Antibody replacements against the UPF0102 protein DRP46_12710

A glutamate stands out on one helix of this target, with an arginine beside it and hydrophobic side chains close by. The target is UPF0102 protein DRP46_12710 from a candidate division Zixibacteria bacterium, possibly just one domain of it, and the binder is an antibody Fv. All structures and binding effects described here come from computer prediction, not from experiments.

Target sequence: MFKLPSKKPEDTRHKGRSYEQQAESYLISKGYTILERNWQASHKEIDLIAQKDDTITFVEVKGARSSKFGHPAEKVDRRKQMNLVAAAERYISENGLHGYDFQIDLITIFKGRLEHYPNAFECAD

Starting antibody: VH: EVQLLESGGGLVQPGGSLRLSCAASGFTFSNFAMSWVRQAPGKGLEWVSAISRRGGRPYYADSVKGRFTISRDNSKNTLYLQMNSLRAEDTAVYYCVKPTGRLRDDDPNSIASWGRGTTVTVSS VL: QSVLTQPPSVSEAPGQRVTIACSGSSSLIDRLDVSWYQQLPGKAPTLLIYYNDERPSGVSDRFSGSKSGTSASLAISGLQSEDEADYYCAALRFFYFALVFGGGTKVTVL

Backbone model:
Amino acid sequence: MFKLPSKKPEDTRHKGRSYEQQAESYLISKGYTILERNWQASHKEIDLIAQKDDTITFVEVKGARSSKFGHPAEKVDRRKQMNLVAAAERYISENGLHGYDFQIDLITIFKGRLEHYPNAFECAD
Amino acid sequence: EVQLLESGGGLVQPGGSLRLSCAASGFTFSNFAMSWVRQAPGKGLEWVSAISRRGGRPYYADSVKGRFTISRDNSKNTLYLQMNSLRAEDTAVYYCVKPTGRLRDDDPNSIASWGRGTTVTVSS
Amino acid sequence: QSVLTQPPSVSEAPGQRVTIACSGSSSLIDRLDVSWYQQLPGKAPTLLIYYNDERPSGVSDRFSGSKSGTSASLAISGLQSEDEADYYCAALRFFYFALVFGGGTKVTVL
Repeated sequence: MFKLPSKKPEDTRHKGRSYEQQAESYLISKGYTILERNWQASHKEIDLIAQKDDTITFVEVKGARSSKFGHPAEKVDRRKQMNLVAAAERYISENGLHGYDFQIDLITIFKGRLEHYPNAFECAD
Repeated sequence: EVQLLESGGGLVQPGGSLRLSCAASGFTFSNFAMSWVRQAPGKGLEWVSAISRRGGRPYYADSVKGRFTISRDNSKNTLYLQMNSLRAEDTAVYYCVKPTGRLRDDDPNSIASWGRGTTVTVSS
Repeated sequence: QSVLTQPPSVSEAPGQRVTIACSGSSSLIDRLDVSWYQQLPGKAPTLLIYYNDERPSGVSDRFSGSKSGTSASLAISGLQSEDEADYYCAALRFFYFALVFGGGTKVTVL
């Protein structure tokens, strides 16, 4: 007989956390409060938005399988960085988040190893 | 009342150095990022530099990167701008600027304020 | 670099109304809050409008701000000779606390 299509225990147990779920769990373990997951506005996307103290952090999450593709930071597209900054600015304005500190972080997950790069994107260059 | 009092301007030759200070009072200085903005004679306003509330993250306009260093001392309520390798195009009035804060802070009417400025003249 | 554009000057007779437009590249004004500053001759700039349309205590209600889509505007009603000044729109880039200024508009009272 067929197993239940949406509630198979083996499917649930065999699925690993997505890279975003792993990044979220990491941030929670470091005392962050998650404000948004997969926030979207006008074709702009932010993987995670989190808060710790008076800092709102916009998080890009990247998975990498091997060193074959080089260092994750070296492959970050400048157009993606600019789009992320614009999306973050819209989020801040729409939610009236004046006076907080803001930063954009990168979290990479490579062979199950998570690395957190605070303030990884500099807009001024 | 918010007060921002710049000092340290003056006449200096090209290649020289100056250190500007901004004494702040009337608000909780450590709750605000701070900025320097300049205005060359007869020109508009130009952002120069900013620093995060705890001093850990300085930011610079491209025109001054590598030559200017912003810093703050929250125990003295003072913002600084160290200007090295000065050029004629750095001639301007330099303003210390406090941005508008969050309305939920201890000072709910904490709006943006500018100092009176200090003049830097770079001339032979 | 100024990414905000203002007319270089406007003139009008006393008692009349002037408006000053401030426009930016696509969506910049839409995603940032706009401030307006008045600079009287020989003086430091002073804030007239913040958060697009809010007036600080002590600023006359003859000054009003608005924002629509790609453009922000400052209006001065009941124009008076003491309104002769340069006016700047500004926006705070939330990252890096970089202030983006318009080129300024000289208001002349005829």

Numbering runs sequentially along each chain. H: and L: mark the antibody's heavy and light chains, and residues without a prefix belong to the target. Each mutant is made from and compared with the parent, meaning the best design so far.

At the outset, CDR-L1 and CDR-L3 meet the helix bearing Glu89 and Arg90, and CDR-L3 also reaches the strand residues Phe102 and Ile104. The heavy chain faces Asp54 and the stretch from Gly99 to Asp101.

1. Should L:Arg31Ile/L:Leu32Phe go into the affinity-maturation round? Prediction: No; it seems to undermine binding. In CDR-L1, L:Arg31 lies against Ala86, Glu89 and Arg90 and forms a salt bridge with Glu89. Isoleucine keeps the Arg90 contact and adds a backbone hydrogen bond to Ser93, but has no charge for the bridge. L:Phe32 touches Glu89 as leucine does, while L:Asp33 loses its bond to Ser93. Either the missing charge or the added bulk could be responsible.

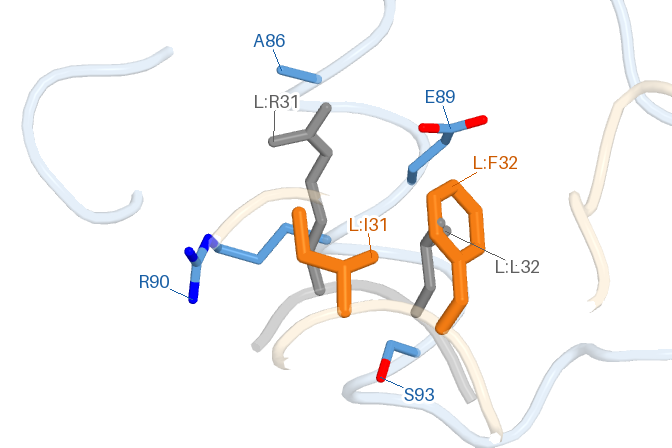
L:Arg31Ile/L:Leu32Phe near Ala86, Glu89, Arg90 and Ser93, with old side chains gray, new ones orange and target residues blue. Each close-up shows one of several predicted models, with close polar atoms joined by dashes; only those that persist from model to model count as bonds in the text.

2. Does H:Ile111Leu/L:Asp33Ser push affinity up or down? Prediction: Neither direction, it seems. L:Asp33 in CDR-L1 hydrogen-bonds to Ser93 and His98. Serine keeps the first bond and still rests against His98, suggesting that a small polar group can suffice. Neither residue at H:111 in CDR-H3 makes lasting contact. The H:Arg53 bridge to Asp54 and the L:Tyr96 bond to Cys123 disappear without evident cost.

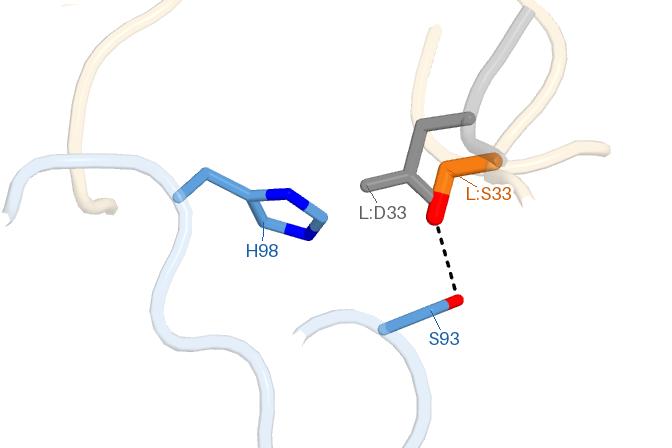
L:Asp33Ser beside Ser93 and His98.

3. Does H:Arg53Asn/L:Asp33Thr weaken the interaction with the target? Prediction: Yes, it weakens the interaction. H:Arg53 in CDR-H2 forms salt bridges with Asp54 and Asp101 and hydrogen-bonds to the Gly99 backbone, whereas asparagine only grazes Asp101. L:Thr33 gives up the aspartate's hydrogen bonds and hardly reaches Ser93. Both chains lose contacts, so neither replacement can be blamed alone.

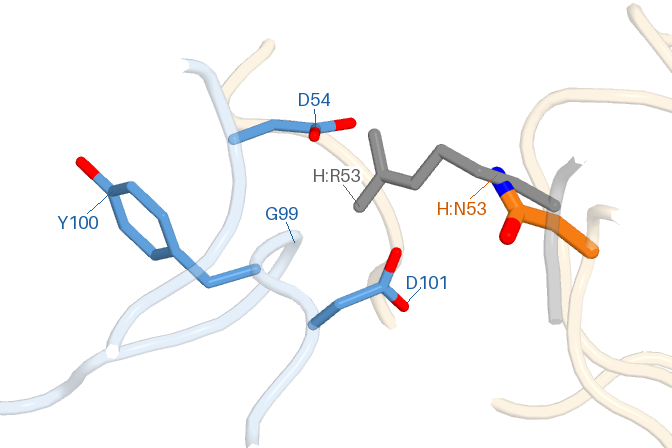
H:Arg53Asn with Asp54, Gly99, Tyr100 and Asp101.

4. Does H:Tyr59Leu/L:Asp30Leu weaken or strengthen binding? Prediction: It weakens binding sharply. L:Asp30 in CDR-L1 pairs with Arg90, an attraction leucine cannot supply. H:Tyr59 in CDR-H2 has no stable target contact, though it might support its loop. The mutant cannot be placed reliably on the target, so the lost charge pair is only a possible explanation.

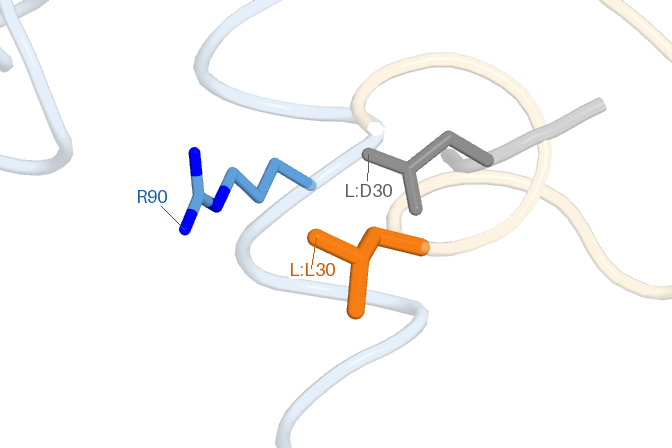
L:Asp30Leu next to Arg90.

5. Would one anticipate H:Arg53Tyr/L:Tyr51Phe to bind less well than the parent? Prediction: Yes, much weaker binding is anticipated. Tyrosine puts a broad ring where the flexible H:Arg53 reaches Asp54 and Asp101. In CDR-L2, phenylalanine removes the hydroxyl from a ring that leans on His98. No dependable binding arrangement emerges; a poor fit at H:53 is plausible but unproven.

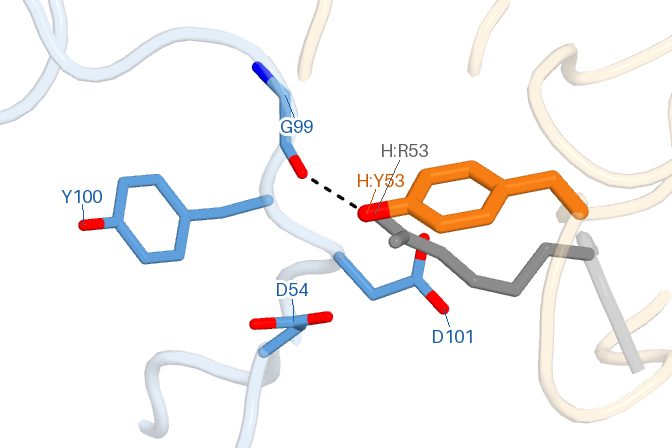
H:Arg53Tyr among Asp54, Gly99, Tyr100 and Asp101.

6. Does H:Arg53Asp/H:Arg104Lys help or hurt? Prediction: It hurts badly. The replacement at H:104 in CDR-H3 preserves the charge of a residue with no persistent target contact. The one at H:53 puts a negative charge where the parent meets Asp54 and Asp101. Repulsion is a reasonable inference, although the modelled complex is too uncertain to show it.

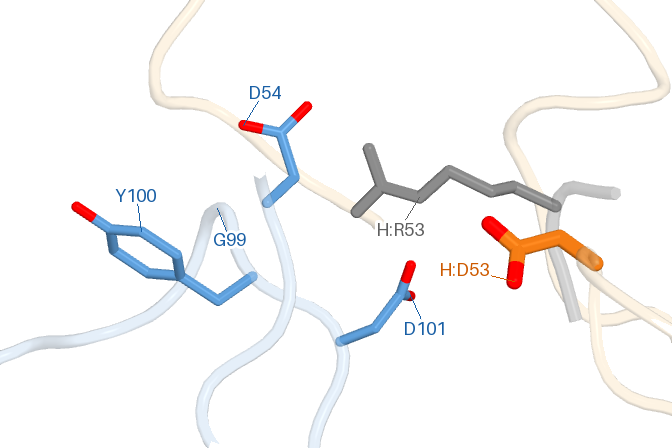
H:Arg53Asp with Asp54, Gly99, Tyr100 and Asp101.

7. Should H:Arg53Gly/L:Tyr96Ser go into the affinity-maturation round? Prediction: Optional; binding seems unaffected. Glycine gives up the arginine's salt bridges and only brushes Asp101. In CDR-L3, L:Tyr96 lies against Cys123 and bonds to its backbone, while serine merely skims Cys123 and Asp125. L:Asp33 also loses its bond to Ser93. The contacts do not explain the steady outcome, but the H:53 bridges appear dispensable. The parent stays unchanged.

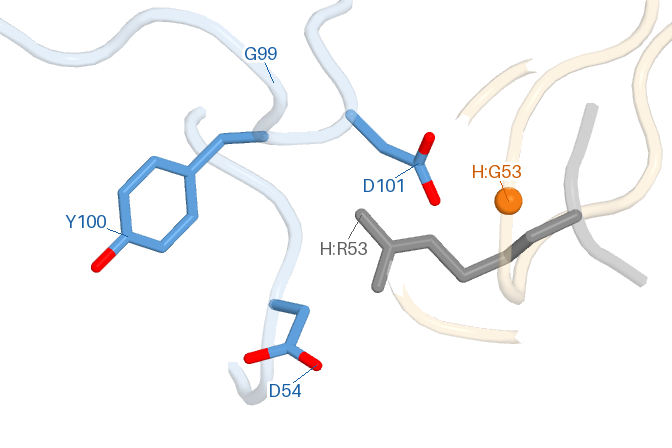
H:Arg53Gly facing Asp54, Gly99, Tyr100 and Asp101.

8. Does L:Phe94Tyr/L:Phe95Leu move affinity up or down? Prediction: Up. Both positions lie in CDR-L3. L:Tyr94 retains the phenylalanine's contacts with Glu89, Ile92, Ser93 and Phe102 and extends to His98. L:Leu95 keeps Phe58, Val85, Phe102 and Ile104 but releases Ala88, Glu89, Ile92 and Gln103, and L:Arg93 settles against Glu89. Leucine may fit this hydrophobic patch more comfortably, or the tyrosine's reach may matter. The pair is carried forward as the new parent.

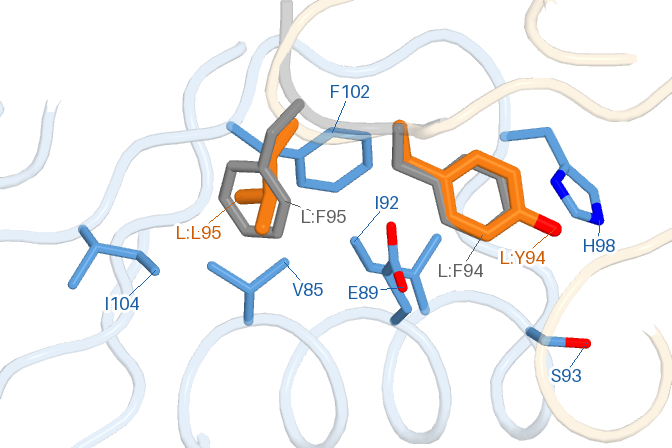
L:Phe94Tyr/L:Phe95Leu with Val85, Glu89, Ile92, Ser93, His98, Phe102 and Ile104.

9. Does H:Arg53Tyr/L:Leu95Asp weaken the interaction? Prediction: Yes, it weakens it severely. Aspartate brings a charge to the position that meets Phe58, Val85, Phe102 and Ile104, where shedding water is likely to be costly. Tyrosine again displaces the arginine facing Asp54 and Asp101. As in mutant 5, the antibody finds no convincing placement, so either replacement could be at fault.

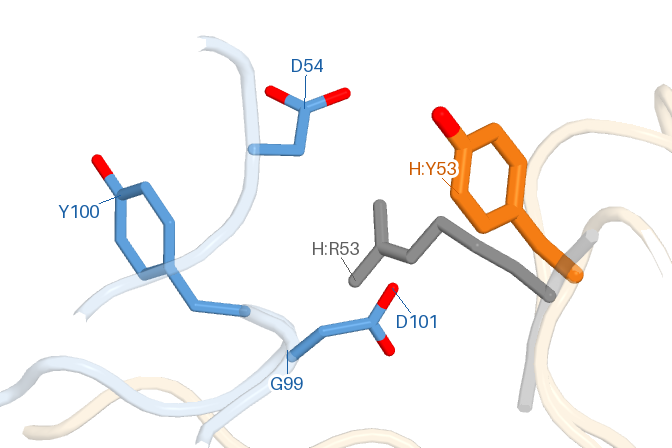
H:Arg53Tyr near Asp54, Gly99, Tyr100 and Asp101, with the mutant laid onto the parent's pose.

10. Does L:Asp33Leu/L:Leu95Tyr strengthen or weaken binding? Prediction: It weakens binding. L:Leu33 touches His98 but cannot make the aspartate's hydrogen bonds to it or to Ser93. L:Tyr95 keeps Val85, Phe102 and Ile104, trades Phe58 for Gln103 and bonds to the Phe121 backbone. H:Arg102, L:Tyr94 and L:Tyr96 also gain contacts. These additions apparently fail to offset lost polar bonding at L:33, a less suitable shape at L:95, or both.

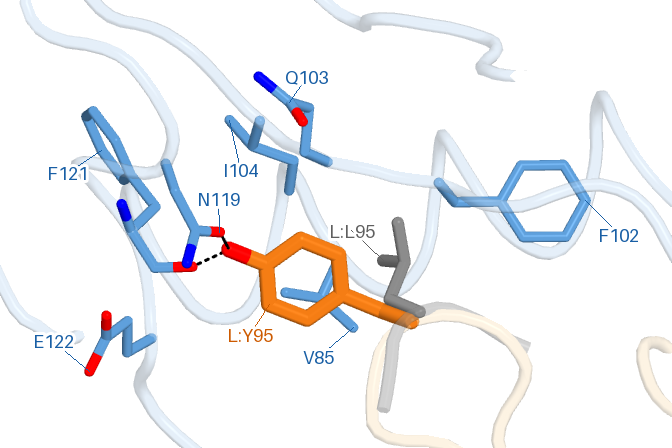
L:Leu95Tyr among Val85, Phe102, Gln103, Ile104 and Phe121.

11. Would one expect H:Arg53Ile/H:Leu103Arg to bind less well than the parent? Prediction: No; one would expect better binding. H:Ile53 gives up the salt bridges but lies along Gly99, Tyr100 and Asp101, bonding to Asp101 through its backbone. H:Arg54 gains a similar bond, H:Arg102 contacts Gly99, and L:Tyr94 hydrogen-bonds to His98. In CDR-H3, H:Arg103 just grazes Gly96, where leucine has no regular contact. Closer seating of CDR-H2 may explain the gain, though neither replacement is isolated. Both enter the parent.

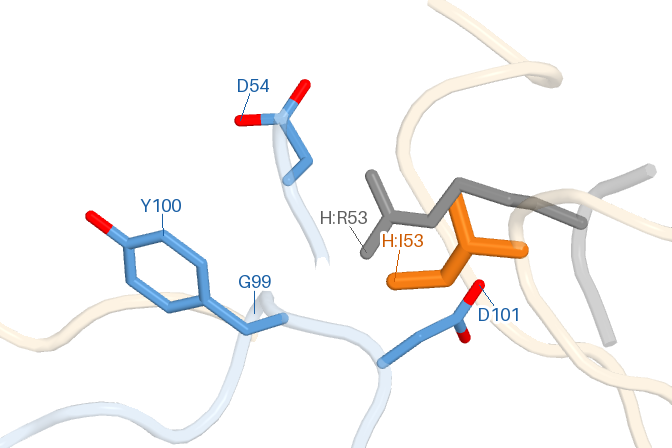
H:Arg53Ile with Asp54, Gly99, Tyr100 and Asp101.

12. Does H:Arg54Ser/L:Leu32Phe help or hurt? Prediction: It hurts greatly. In CDR-H2, serine keeps the backbone bond to Asp101 and adds another hydrogen bond there, but loses the arginine's salt bridge to Asp54. H:Arg102 lets go of Asp54 and Tyr100, and L:Asp30 of Arg90. L:Phe32 still touches Glu89, and new CDR-L3 bonds to Glu89 and Ala124 do not compensate. Lost charge pairing may be the cause, although L:Phe32 also appears in the weaker mutant 1.

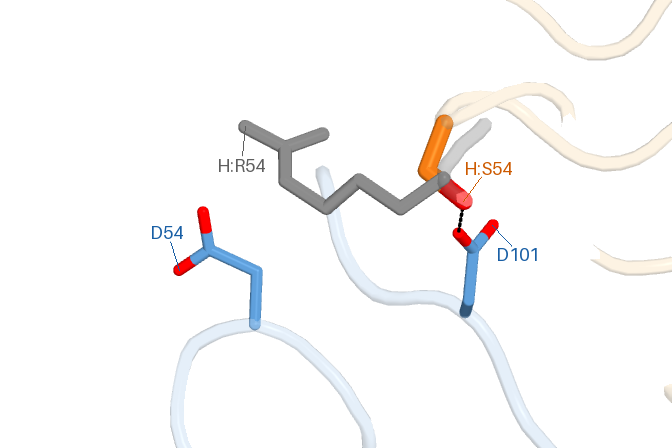
H:Arg54Ser beside Asp54 and Asp101.

13. Should H:Arg57Lys/L:Leu32His go into the affinity-maturation round? Prediction: No; it seems to undermine binding considerably. In CDR-H2, lysine keeps the arginine's hydrogen bond to Gln103 but leaves Asn119. L:His32 hydrogen-bonds to Glu89 where leucine simply rests against it. The antibody shifts, gaining heavy-chain contacts with Gly96, Asp101 and Phe102, while H:Ile53 loses its packing against Tyr100 and Asp101, and H:Arg102 its Asp54 bridge. Even chemically reasonable replacements can apparently unseat contacts elsewhere.

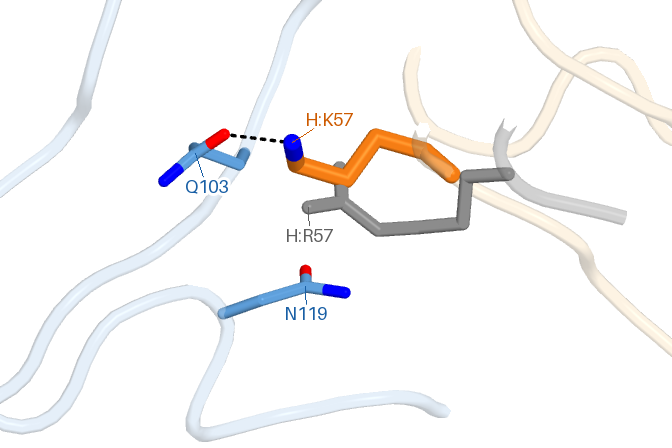
H:Arg57Lys near Gln103 and Asn119.

14. Does L:Ser27Asp/L:Tyr96Thr push affinity up or down? Prediction: Up. L:Ser27 in CDR-L1 scarcely reaches Arg90, whereas aspartate forms a salt bridge with it, joining L:Asp30. L:Thr96 abandons the tyrosine's contacts with Cys123 and only brushes Glu122, and L:Tyr94 loses its hydrogen bond to His98. The new charge pair is an appealing explanation, but the smaller residue at L:96 may contribute. This mutant becomes the parent.

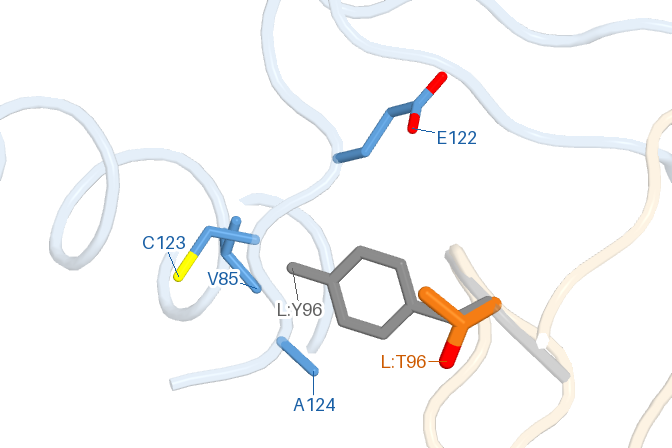
L:Tyr96Thr with Val85, Glu122, Cys123 and Ala124.

15. Does L:Tyr94Phe/L:Phe97Gly weaken the interaction? Prediction: Yes, it weakens it greatly. L:Phe94 keeps Ile92 and makes a backbone bond to Glu89, but loses the tyrosine's contacts with Ser93, His98 and Phe102, while L:Leu95 picks up Phe58. Glycine removes the faint contact of L:Phe97 with Tyr100 and Asp101. The starting antibody reaches Ser93 and Phe102 with phenylalanine at L:94, so the missing hydroxyl may not be the whole story; glycine may loosen CDR-L3.

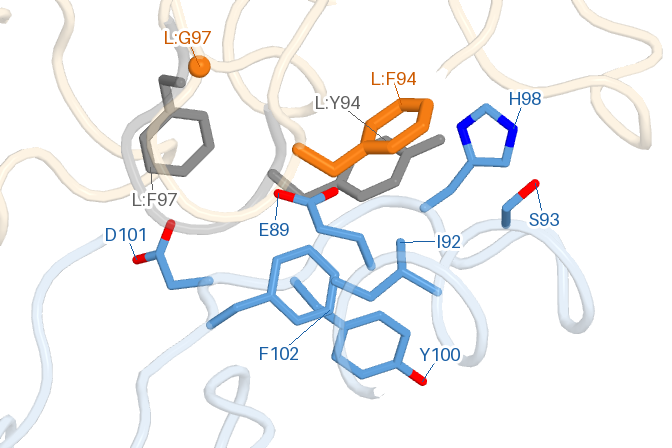
L:Tyr94Phe/L:Phe97Gly with Glu89, Ile92, Ser93, His98, Tyr100, Asp101 and Phe102.

16. Does H:Arg102Leu/L:Leu95Ile weaken or strengthen binding? Prediction: Neither; it holds steady. In CDR-H3, leucine exchanges the arginine's Asp54 bridge and its contacts with Gly99 and Tyr100 for Ile92, Leu97 and His98. L:Ile95 meets Phe102 and Ile104 just as leucine does. H:Gly55 and L:Tyr94 gain backbone bonds, while L:Arg31 eases away from Glu89 and L:Tyr94 from Phe102. Hydrophobic contact may balance the lost polar bonds. The parent is retained.

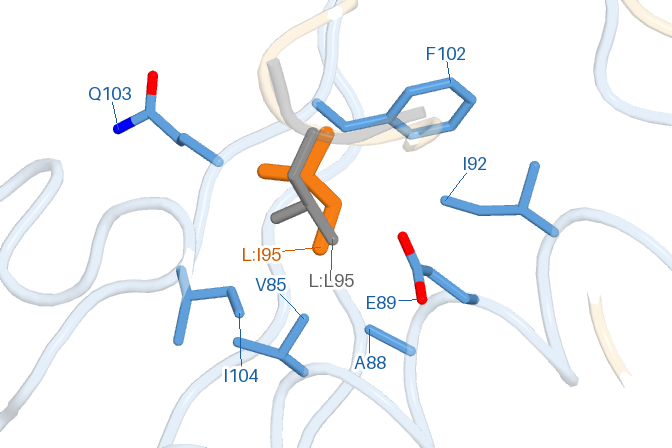
L:Leu95Ile among Val85, Ile92, Phe102 and Ile104.

17. Would one anticipate H:Arg54Gly/L:Arg93Phe to bind less well than the parent? Prediction: Yes, far weaker binding is anticipated. H:Gly54 preserves the backbone bond to Asp101 but cannot bridge to Asp54. In CDR-L3, L:Phe93 gives up the arginine's bridge to Glu89 and lies against Asp125. L:Asp27 loses its Arg90 bridge, and L:Arg31 its packing against Glu89 and Arg90. Gains at H:Arg57 and L:Leu95 seem unable to make up for charge pairs lost on both chains.

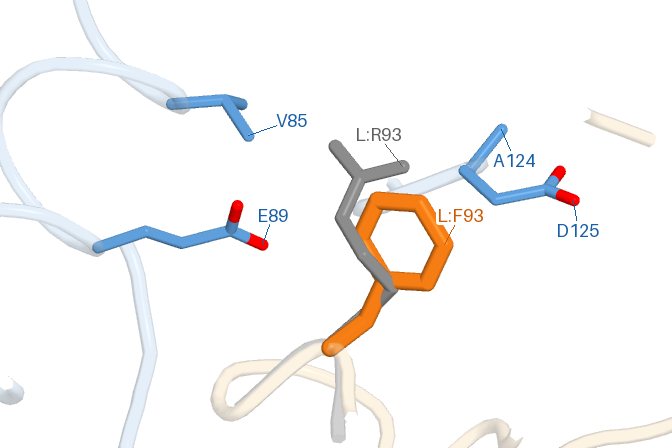
L:Arg93Phe with Val85, Glu89, Ala124 and Asp125.

The best design overall is mutant 14, carrying H:Arg53Ile/H:Leu103Arg/L:Ser27Asp/L:Phe94Tyr/L:Phe95Leu/L:Tyr96Thr. It is predicted to bind far better than the starting antibody, and its interface is modelled with confidence.

Final antibody: VH: EVQLLESGGGLVQPGGSLRLSCAASGFTFSNFAMSWVRQAPGKGLEWVSAISIRGGRPYYADSVKGRFTISRDNSKNTLYLQMNSLRAEDTAVYYCVKPTGRRRDDDPNSIASWGRGTTVTVSS VL: QSVLTQPPSVSEAPGQRVTIACSGSSDLIDRLDVSWYQQLPGKAPTLLIYYNDERPSGVSDRFSGSKSGTSASLAISGLQSEDEADYYCAALRYLTFALVFGGGTKVTVL

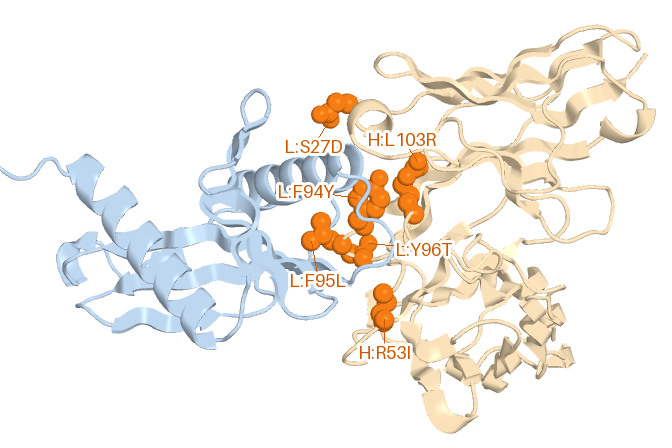
The whole final complex, with the target pale blue, the antibody pale orange and side chains that differ from the start as orange spheres.

Since replacements come in pairs, the preferences at single positions are inferences. Along the helix, the predictions favor complementary charges: arginines at L:31 and L:93 for Glu89, and aspartates at L:27 and L:30 for Arg90. They favor leucine at L:32, and aspartate or serine at L:33 for Ser93 and His98. In CDR-L3, they favor tyrosine at L:94, spanning the helix, His98 and Phe102, and leucine or isoleucine at L:95 against Phe102 and Ile104. L:Phe97 is worth keeping, while L:96 can be small.

On the heavy chain, the predictions favor isoleucine at H:53 against Tyr100 and Asp101, backbone hydrogen bonds from CDR-H2 to Asp101, and arginine at H:54 for Asp54. H:102 accepts arginine or leucine. They disfavor mutants with tyrosine, aspartate or asparagine at H:53, a ring at L:32, threonine or leucine at L:33, or aspartate or tyrosine at L:95, as well as those that remove the charge at H:54, L:30, L:31 or L:93.